User: The target is a DUF503 domain-containing protein from Planctomycetota bacterium: MLIAALQLELAIPWAMSLKDKRRAVKGLKERIRHRFKASTAEVGDLDLWRSAIIGVVLVGTDARVLEGCCRKIVDYVEEFPNARLEDFALEII
The starting antibody Fv, numbered sequentially along each chain (H: heavy, L: light, target residues unprefixed): VH: EVQLQQSGAELVKPGASVKISCKASGYTFTRSKINWVKQSRGKSLEWIGYIWPFLGYTNYNQRFKGKATLTVDKSSSTAYIQLNSLTSEDSAVYYCARFRYKNGEVKEYWGQGTSVTVSS VL: DIVMTQTTSSLSASLGDRVTISCRASQDLYAFVNWYQQKPDGTVKLLLYYAPSLQSGVPSRFSGSGSGTDYSLTISNLEPEDIATYYCQQTYIKTRTFGGGTKLEIK

Co-folded model of the target and the binder:
Amino acid sequence: MLIAALQLELAIPWAMSLKDKRRAVKGLKERIRHRFKASTAEVGDLDLWRSAIIGVVLVGTDARVLEGCCRKIVDYVEEFPNARLEDFALEII
Amino acid sequence: EVQLQQSGAELVKPGASVKISCKASGYTFTRSKINWVKQSRGKSLEWIGYIWPFLGYTNYNQRFKGKATLTVDKSSSTAYIQLNSLTSEDSAVYYCARFRYKNGEVKEYWGQGTSVTVSS
Amino acid sequence: DIVMTQTTSSLSASLGDRVTISCRASQDLYAFVNWYQQKPDGTVKLLLYYAPSLQSGVPSRFSGSGSGTDYSLTISNLEPEDIATYYCQQTYIKTRTFGGGTKLEIK
Repeated sequence: MLIAALQLELAIPWAMSLKDKRRAVKGLKERIRHRFKASTAEVGDLDLWRSAIIGVVLVGTDARVLEGCCRKIVDYVEEFPNARLEDFALEII
Repeated sequence: EVQLQQSGAELVKPGASVKISCKASGYTFTRSKINWVKQSRGKSLEWIGYIWPFLGYTNYNQRFKGKATLTVDKSSSTAYIQLNSLTSEDSAVYYCARFRYKNGEVKEYWGQGTSVTVSS
Repeated sequence: DIVMTQTTSSLSASLGDRVTISCRASQDLYAFVNWYQQKPDGTVKLLLYYAPSLQSGVPSRFSGSGSGTDYSLTISNLEPEDIATYYCQQTYIKTRTFGGGTKLEIK
């Protein structure tokens, strides 16, 4: 059993409050869960208005397949209009 | 501690290709965008594109599509730009820059630049 | 494409002065603006990101402001090491456009 742990680091420079940030990332978390059937949560920068870290977890049996799925998630997030993907990290455990 | 060391100056003929390297050092493995920037003599900085080193994912300025190709070698922590079909308009200094984002903070590190001269 | 305009291409000031360098965008940038310093030897350094945020290790005499289409870089208490060309950059869309630059000289 292999686990892909994908960490998405998002910037929301226009956010003026924590509420603005939560609104900006809420749709993204829900769409990742639905479209990719992945466990998804905000896991860092919880107190920062202009930054969010989103954790995404997938389970599988083949590292190349898991990496391919994570590439698709990154591609999707790169096009998201309300938060900018500035960096990400991927570990397959 | 973080360093981006670029390959040396290039003197090349029109129509040739050149490949510039950018070796990153001074930090354990962390994925960051590597940007490439062109600057002709006396001109502004011009963004060429970036590459995500871990996955090889690229984004290009439309002006440089077909001219520039960005790649990485993860085992040597080195990024490359290849410039094809060189003309005198490609004579410039080319910079790599490492973009790092963590906890809402940006740190950006620049290579020393690589001069490319295209002459007949 | 987003056009970034620095209308002042060259600026002369005295040591200790406060100078402001302006940058105007062809559309709203939502604070996706960086500022760079290029020394005469060609060395390039990020000064400010996301409009007012100061990169670690940059002196506090540098500050940024602005919103919408209008952004500025301010240098308080000008020092000799501040002789450089200053570029704004938009990072709002994938095409990361630079301004034309403002060359700062000490008179």

Reply: All structures and binding effects here are computed estimates that only experiments could confirm.

User: H:Y101 packs against E9, L10, A11 and E86 and hydrogen-bonds to L10 and S51. L:Y92's backbone bonds to R84, and L:K94 pairs with E79. Do H:Y101->F, L:Y92->K and L:K94->R weaken or strengthen the grip?

Reply: They strengthen it in the prediction, making this mutant the template for further substitutions. H:F101 trades hydrogen bonds for packing on S51, and L:K92 keeps the backbone bond. L:R94 reaches both D75 and E79, which may help on this acidic helix, though no substitution is isolated.

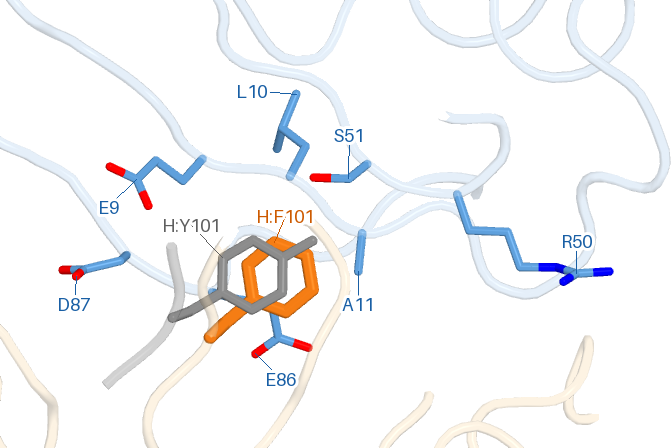
H:Y101->F beside E9, L10, A11, S51 and E86, with the old side chain gray, the new one orange and target residues blue. In every panel, a dashed line is a polar contact in that particular model; the text counts only contacts that most of the models share.

User: H:N103 hydrogen-bonds to D45. Does H:N103->D make the binder stick better?

Reply: No, predicted binding stays roughly level, and the template stands. Like charges replace the hydrogen bond, suggesting that this contact matters little.

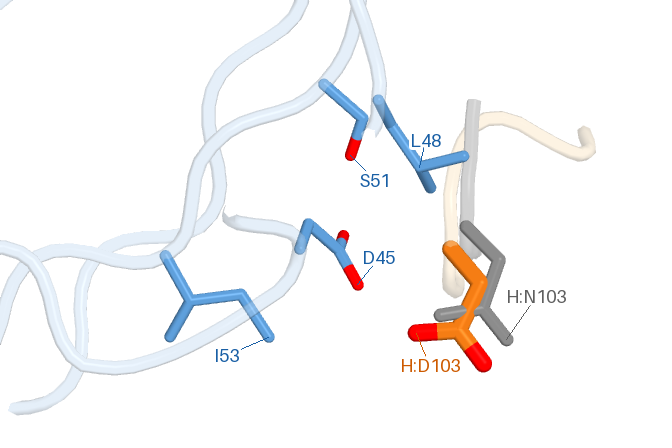
H:N103->D near D45, L48 and S51.

User: H:S32 grazes D87, H:W52 bonds to E78 and packs on E86, D87 and F88, and L:R96 sits near the like-charged R84. Do H:S32->G, H:W52->F and L:R96->Y improve binding?

Reply: Yes, predicted binding goes up, and this becomes the template. H:G32's backbone bonds to D87, H:F52 keeps the strand packing, and H:Y57 gains packing on V74, E78 and F88. Neutral L:Y96 removes a likely repulsion. A closer fit and better charge balance could both contribute.

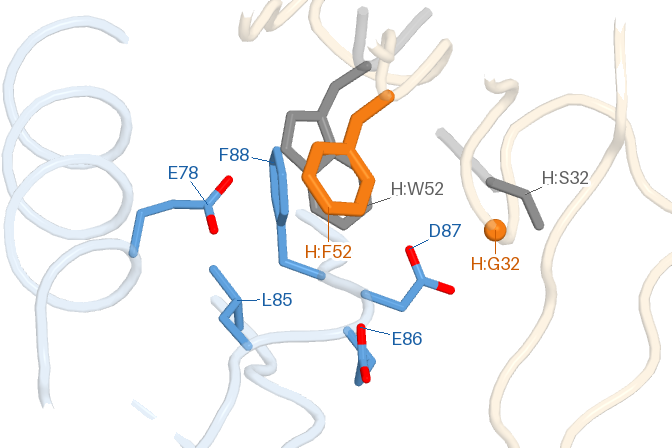
H:W52->F and H:S32->G with E78, E86, D87 and F88.

User: H:Y50 bonds to E78, H:F99 packs on E86, and H:F101 contacts L10, A11, S51 and E86. Should I prioritize H:Y50->F, H:F99->L and H:F101->Y?

Reply: No, predicted binding falls. H:F50 lacks the hydroxyl that bonded to E78, and H:L99 hardly reaches E86. H:Y101 bonds to S51 but leaves A11. Thinner contact with the glutamates may be the cost.

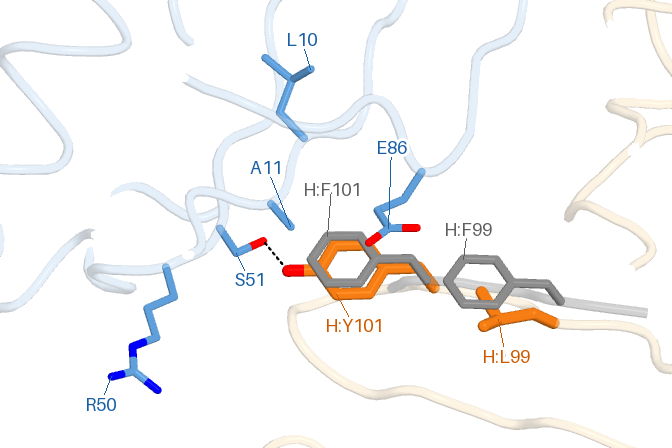
H:F101->Y and H:F99->L with L10, A11, S51 and E86.

User: H:K33 forms a salt bridge with E86, H:Y50 bonds to E78, and L:Y30 packs on W14. How does a mutant with H:K33->R, H:Y50->R and L:Y30->L fare?

Reply: About equally in the prediction, so the template stays. H:R33 keeps the bridge and adds a bond to E86's backbone, while H:R50 pairs with E78. However, L:L30 leaves W14, and H:Y57 and H:N59 lose E78, so gains and losses may cancel.

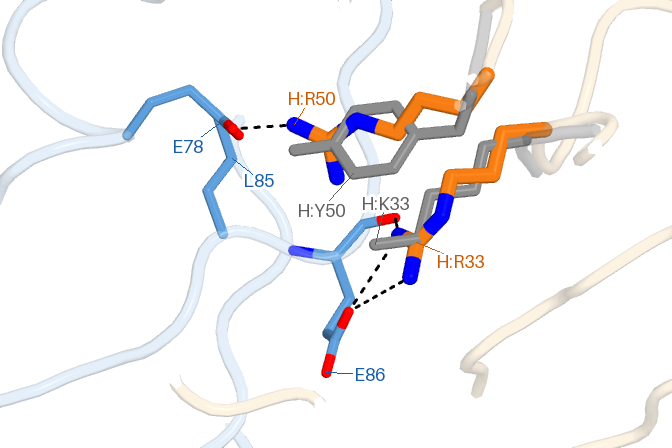
H:K33->R and H:Y50->R with E78, L85 and E86.

User: H:L55 packs on R71 and F88, with a backbone bond to R71. L:Y50 packs on A11 and P13 and bonds to E86, and L:T91's backbone bonds to R84. Do H:L55->W, L:Y50->L and L:T91->K weaken or strengthen the grip?

Reply: They weaken the predicted grip greatly. H:W55 spreads onto C70, V74 and L90 but loses the R71 bond, while H:Y57 leaves F88. L:L50 gives up the tyrosine's contacts, and L:K91 retains its backbone bond but brings positive charge toward R84. Any of these could hurt.

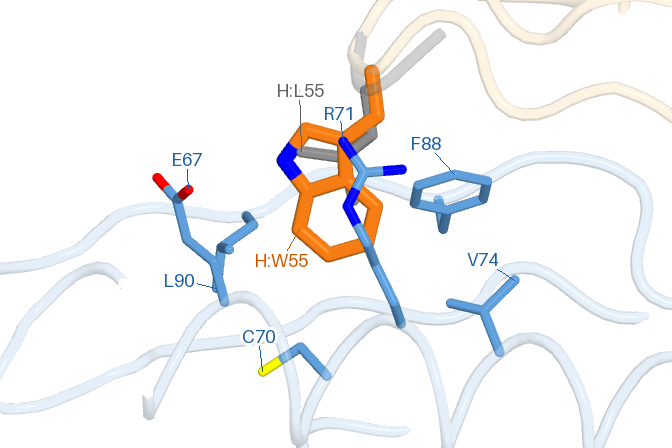
H:L55->W among C70, R71, V74, F88 and L90.

User: H:F52 packs on E86, D87 and F88, H:F99 on E86, and L:F32 on P13 and R84. Do H:F52->Y, H:F99->K and L:F32->Y make it stick better?

Reply: No, modelled binding stays roughly where it was, as does the template. H:Y52 bonds to E78 and L85's backbone, H:K99 pairs with E86, and L:Y32 packs as before. The new polar contacts may only repay the cost of shedding water.

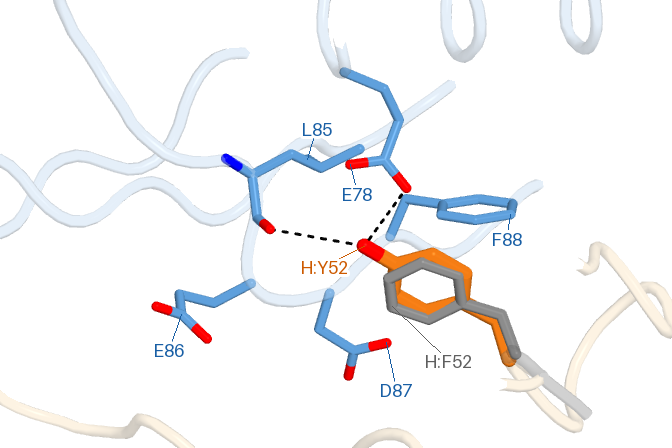
H:F52->Y with E78, L85, D87 and F88.

User: H:F54 packs on A89 and L90. Does H:F54->V improve binding?

Reply: Yes, predicted binding rises, giving a new template. H:V54 packs on F88 instead, H:L55 reaches L90, and L:T91 gains a further bond to R84. The smaller side chain probably lets the loop settle against this hydrophobic patch.

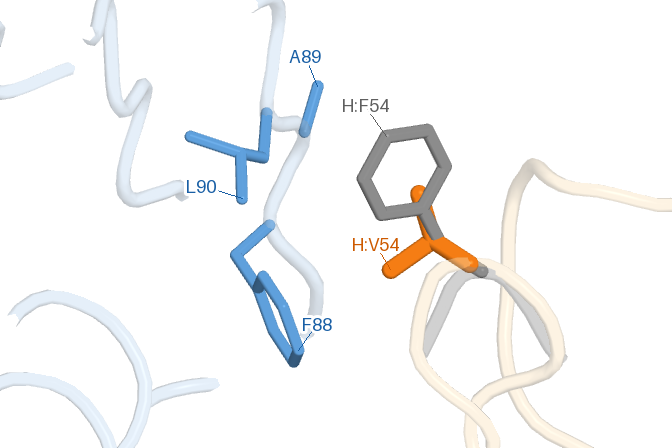
H:F54->V beside F88, A89 and L90.

User: H:F52 lies against E86, D87 and F88, H:F99 against E86, and L:Y50 contacts A11, P13 and E86. Should I prioritize H:F52->P, H:F99->Y and L:Y50->Q?

Reply: No, predicted binding falls sharply. H:P52 makes no lasting contact, and L:Q50 keeps only P13. H:Y99 bonds to E86, but H:K33's salt bridge disappears. Removing rings from both chains probably undermines the hold on the strand.

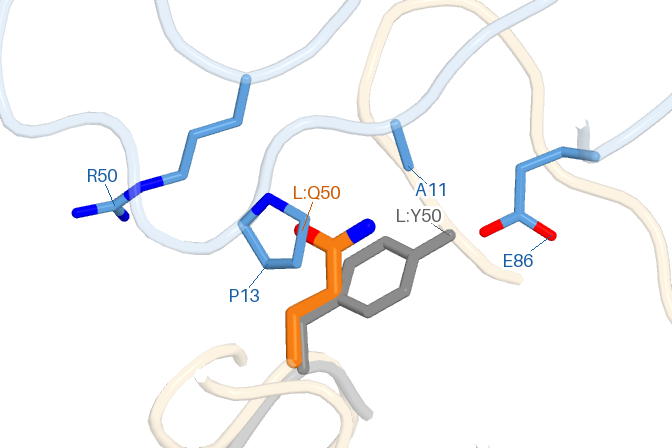
L:Y50->Q near A11, P13 and E86.

User: H:G104's backbone bonds to S51. How does H:G104->V fare?

Reply: About equally by computation, so it is not carried forward. Valine packs on L48 and R50 in place of that bond, apparently an even trade.

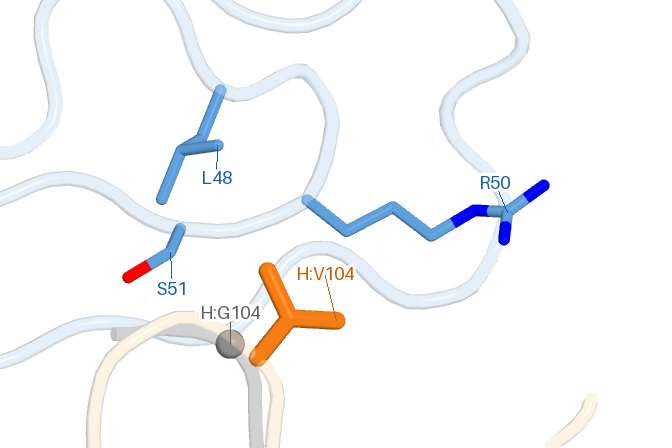
H:G104->V near L48, R50 and S51.

User: H:K33 pairs with E86, H:F101 packs on L10, A11, S51 and E86, and L:Y30 now only brushes P13 and W14. Do H:K33->Y, H:F101->V and L:Y30->L weaken or strengthen the grip?

Reply: They are predicted to weaken it. H:Y33 packs on E86 without balancing its charge, H:V101 reaches only E86, and L:Y50 loses its bond there. These losses probably outweigh L:L30's packing on W14.

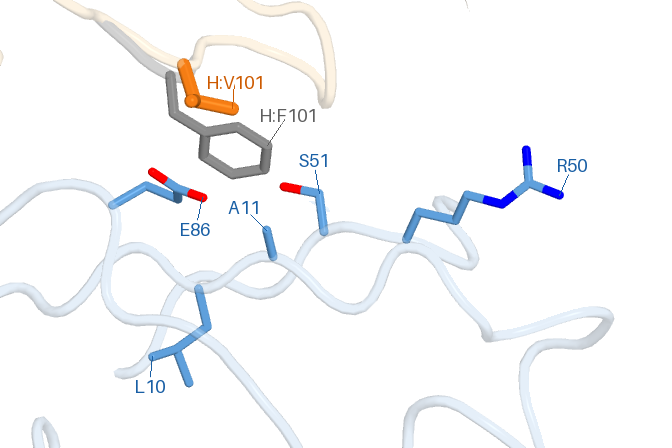
H:F101->V with L10, A11, S51 and E86.

User: H:F52 covers E86, D87 and F88, L:Y30 skims P13 and W14, and L:T91 bonds to R84. Do H:F52->L, L:Y30->G and L:T91->S make it stick better?

Reply: No, predicted binding is much worse. H:L52 loses E86, and L:R94 loses its hold on E78, while L:S91 keeps the R84 bonds and L:G30 grazes W14. The missing ring at H:52 is a suspect, but these modest changes don't fully explain the drop.

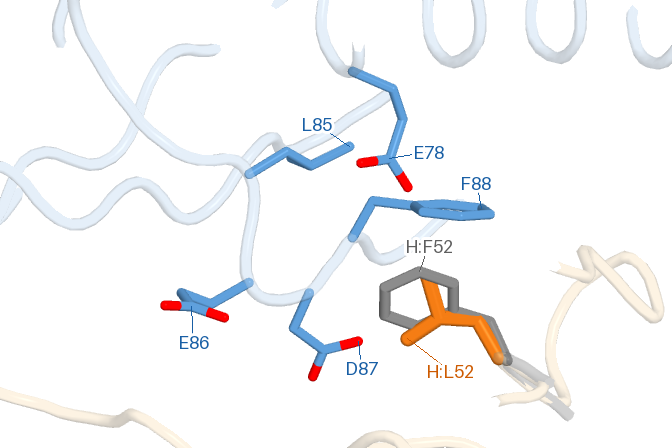
H:F52->L with E78, E86, D87 and F88.

User: L:Y50 contacts A11, P13 and E86, L:I93 has no stable contact, and L:Y96 grazes R84. Do L:Y50->G, L:I93->L and L:Y96->L improve binding?

Reply: No, it is predicted to bind worse. L:G50 scarcely reaches P13, both leucines only brush R84, and H:F99 leaves E86. Losing the tyrosine's packing and hydrogen bond at L:50 is a plausible cause.

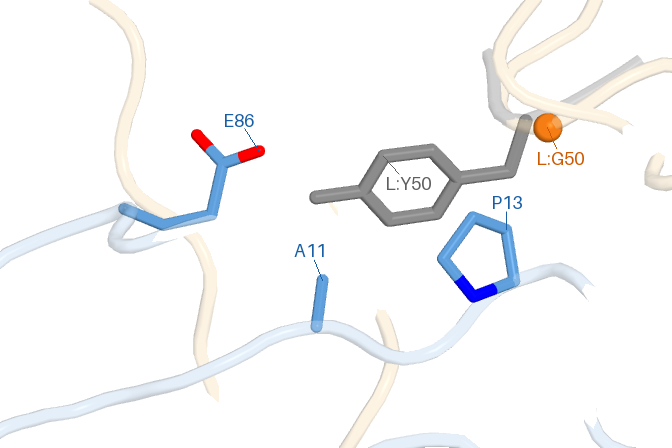
L:Y50->G near A11, P13 and E86.

User: H:G32's backbone bonds to D87, H:V54 packs on F88, and H:R100 forms salt bridges with E9 and D87. Should I prioritize H:G32->T, H:V54->L and H:R100->M?

Reply: No, computed binding drops steeply. H:T32 loses the backbone bond, and neutral H:M100 loses steady contact altogether. H:L54 adds A89 and L90, but H:Y57 leaves F88. Abandoning the acidic E9 and D87 likely contributes.

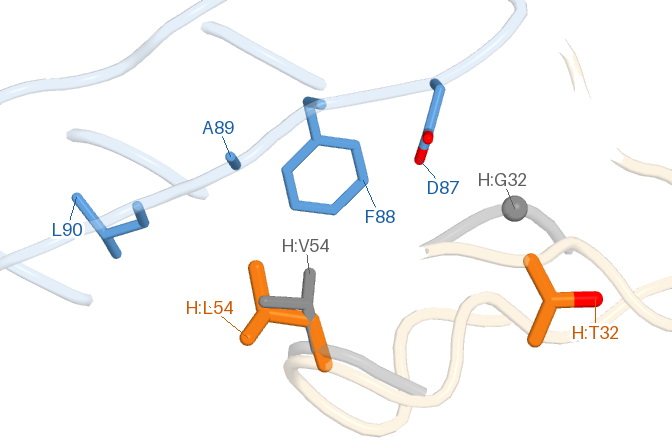
H:V54->L and H:G32->T with D87, F88, A89 and L90.

User: H:N103 bonds to D45, L:Y30 brushes P13 and W14, and L:A31 brushes P13. How do H:N103->L, L:Y30->E and L:A31->G fare together?

Reply: Far worse in the prediction. H:L103 just grazes L48, and L:E30 and L:G31 make no stable contact. H:K33 and H:F99 lose E86, and H:F101 loses L10. Since losing the D45 bond was tolerated earlier, this wider rearrangement is the likelier cause.

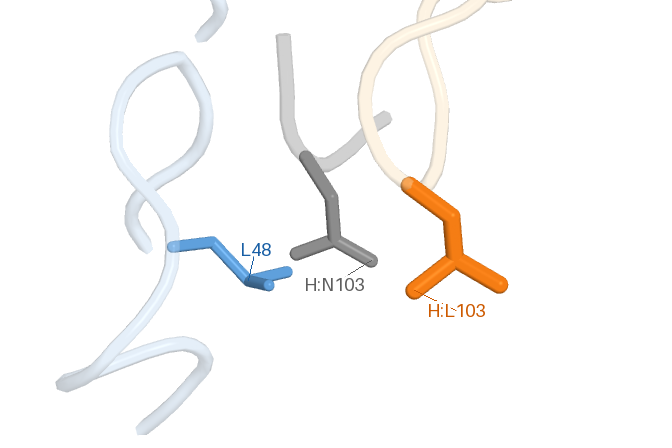
H:N103->L near L48, with the old binder laid onto the new pose.

User: H:K33 pairs with E86. Does H:K33->R alone weaken or strengthen the grip?

Reply: Neither, the predicted grip is essentially unchanged, and the template stays. Arginine keeps the salt bridge and bonds to E86's backbone, but approaching the positive R84, which loses a bond to L:T91, may offset that.

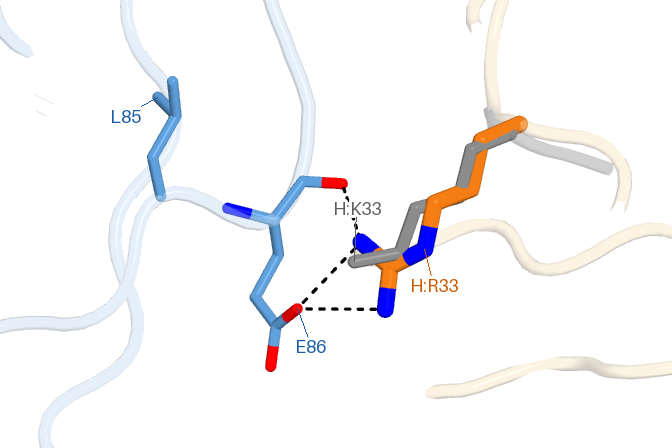
H:K33->R beside L85 and E86.

User: Which design comes out best, and what does this target want?

Reply: The template carrying H:S32->G, H:W52->F, H:F54->V, H:Y101->F, L:Y92->K, L:K94->R and L:R96->Y is predicted to bind far better than the start: VH: EVQLQQSGAELVKPGASVKISCKASGYTFTRGKINWVKQSRGKSLEWIGYIFPVLGYTNYNQRFKGKATLTVDKSSSTAYIQLNSLTSEDSAVYYCARFRFKNGEVKEYWGQGTSVTVSS VL: DIVMTQTTSSLSASLGDRVTISCRASQDLYAFVNWYQQKPDGTVKLLLYYAPSLQSGVPSRFSGSGSGTDYSLTISNLEPEDIATYYCQQTKIRTYTFGGGTKLEIK

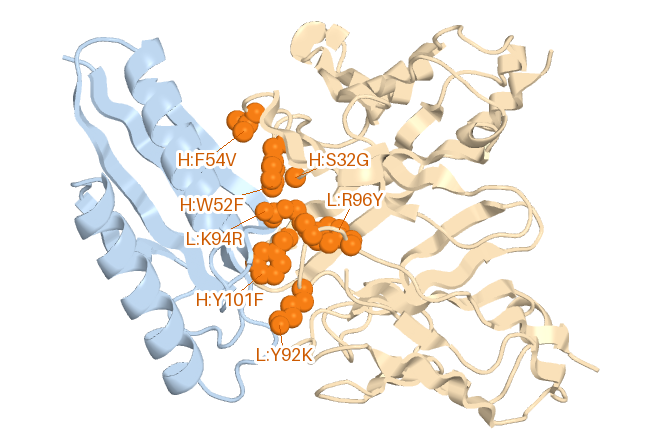
The final complex, target pale blue and binder pale orange, with side chains that differ from the start as orange spheres.

The predictions favor a binder that covers the strand from R84 to L90 and the neighboring acidic helix. They favor positive side chains facing the acids: lysine or arginine at H:33 for E86, H:R31 and H:R100 for E9 and D87, and L:R94 for E78 and E79. Near R84 they lean toward neutral residues such as L:T91 and L:Y96.

Aromatic rings carry much of the packing: phenylalanine or tyrosine at H:52, H:F101 over L10 and A11, H:Y57 on the helix, and L:Y50 linking A11, P13 and E86. Compact residues suit the strand, with H:G32 at D87 and H:V54 beside H:L55 at F88.

Avoid stripping the rings from H:52, H:101 or L:50, neutralizing H:33 or H:100, or enlarging H:32, H:54 or H:55. Most of these warnings come from combined substitutions, so individual blame remains an inference.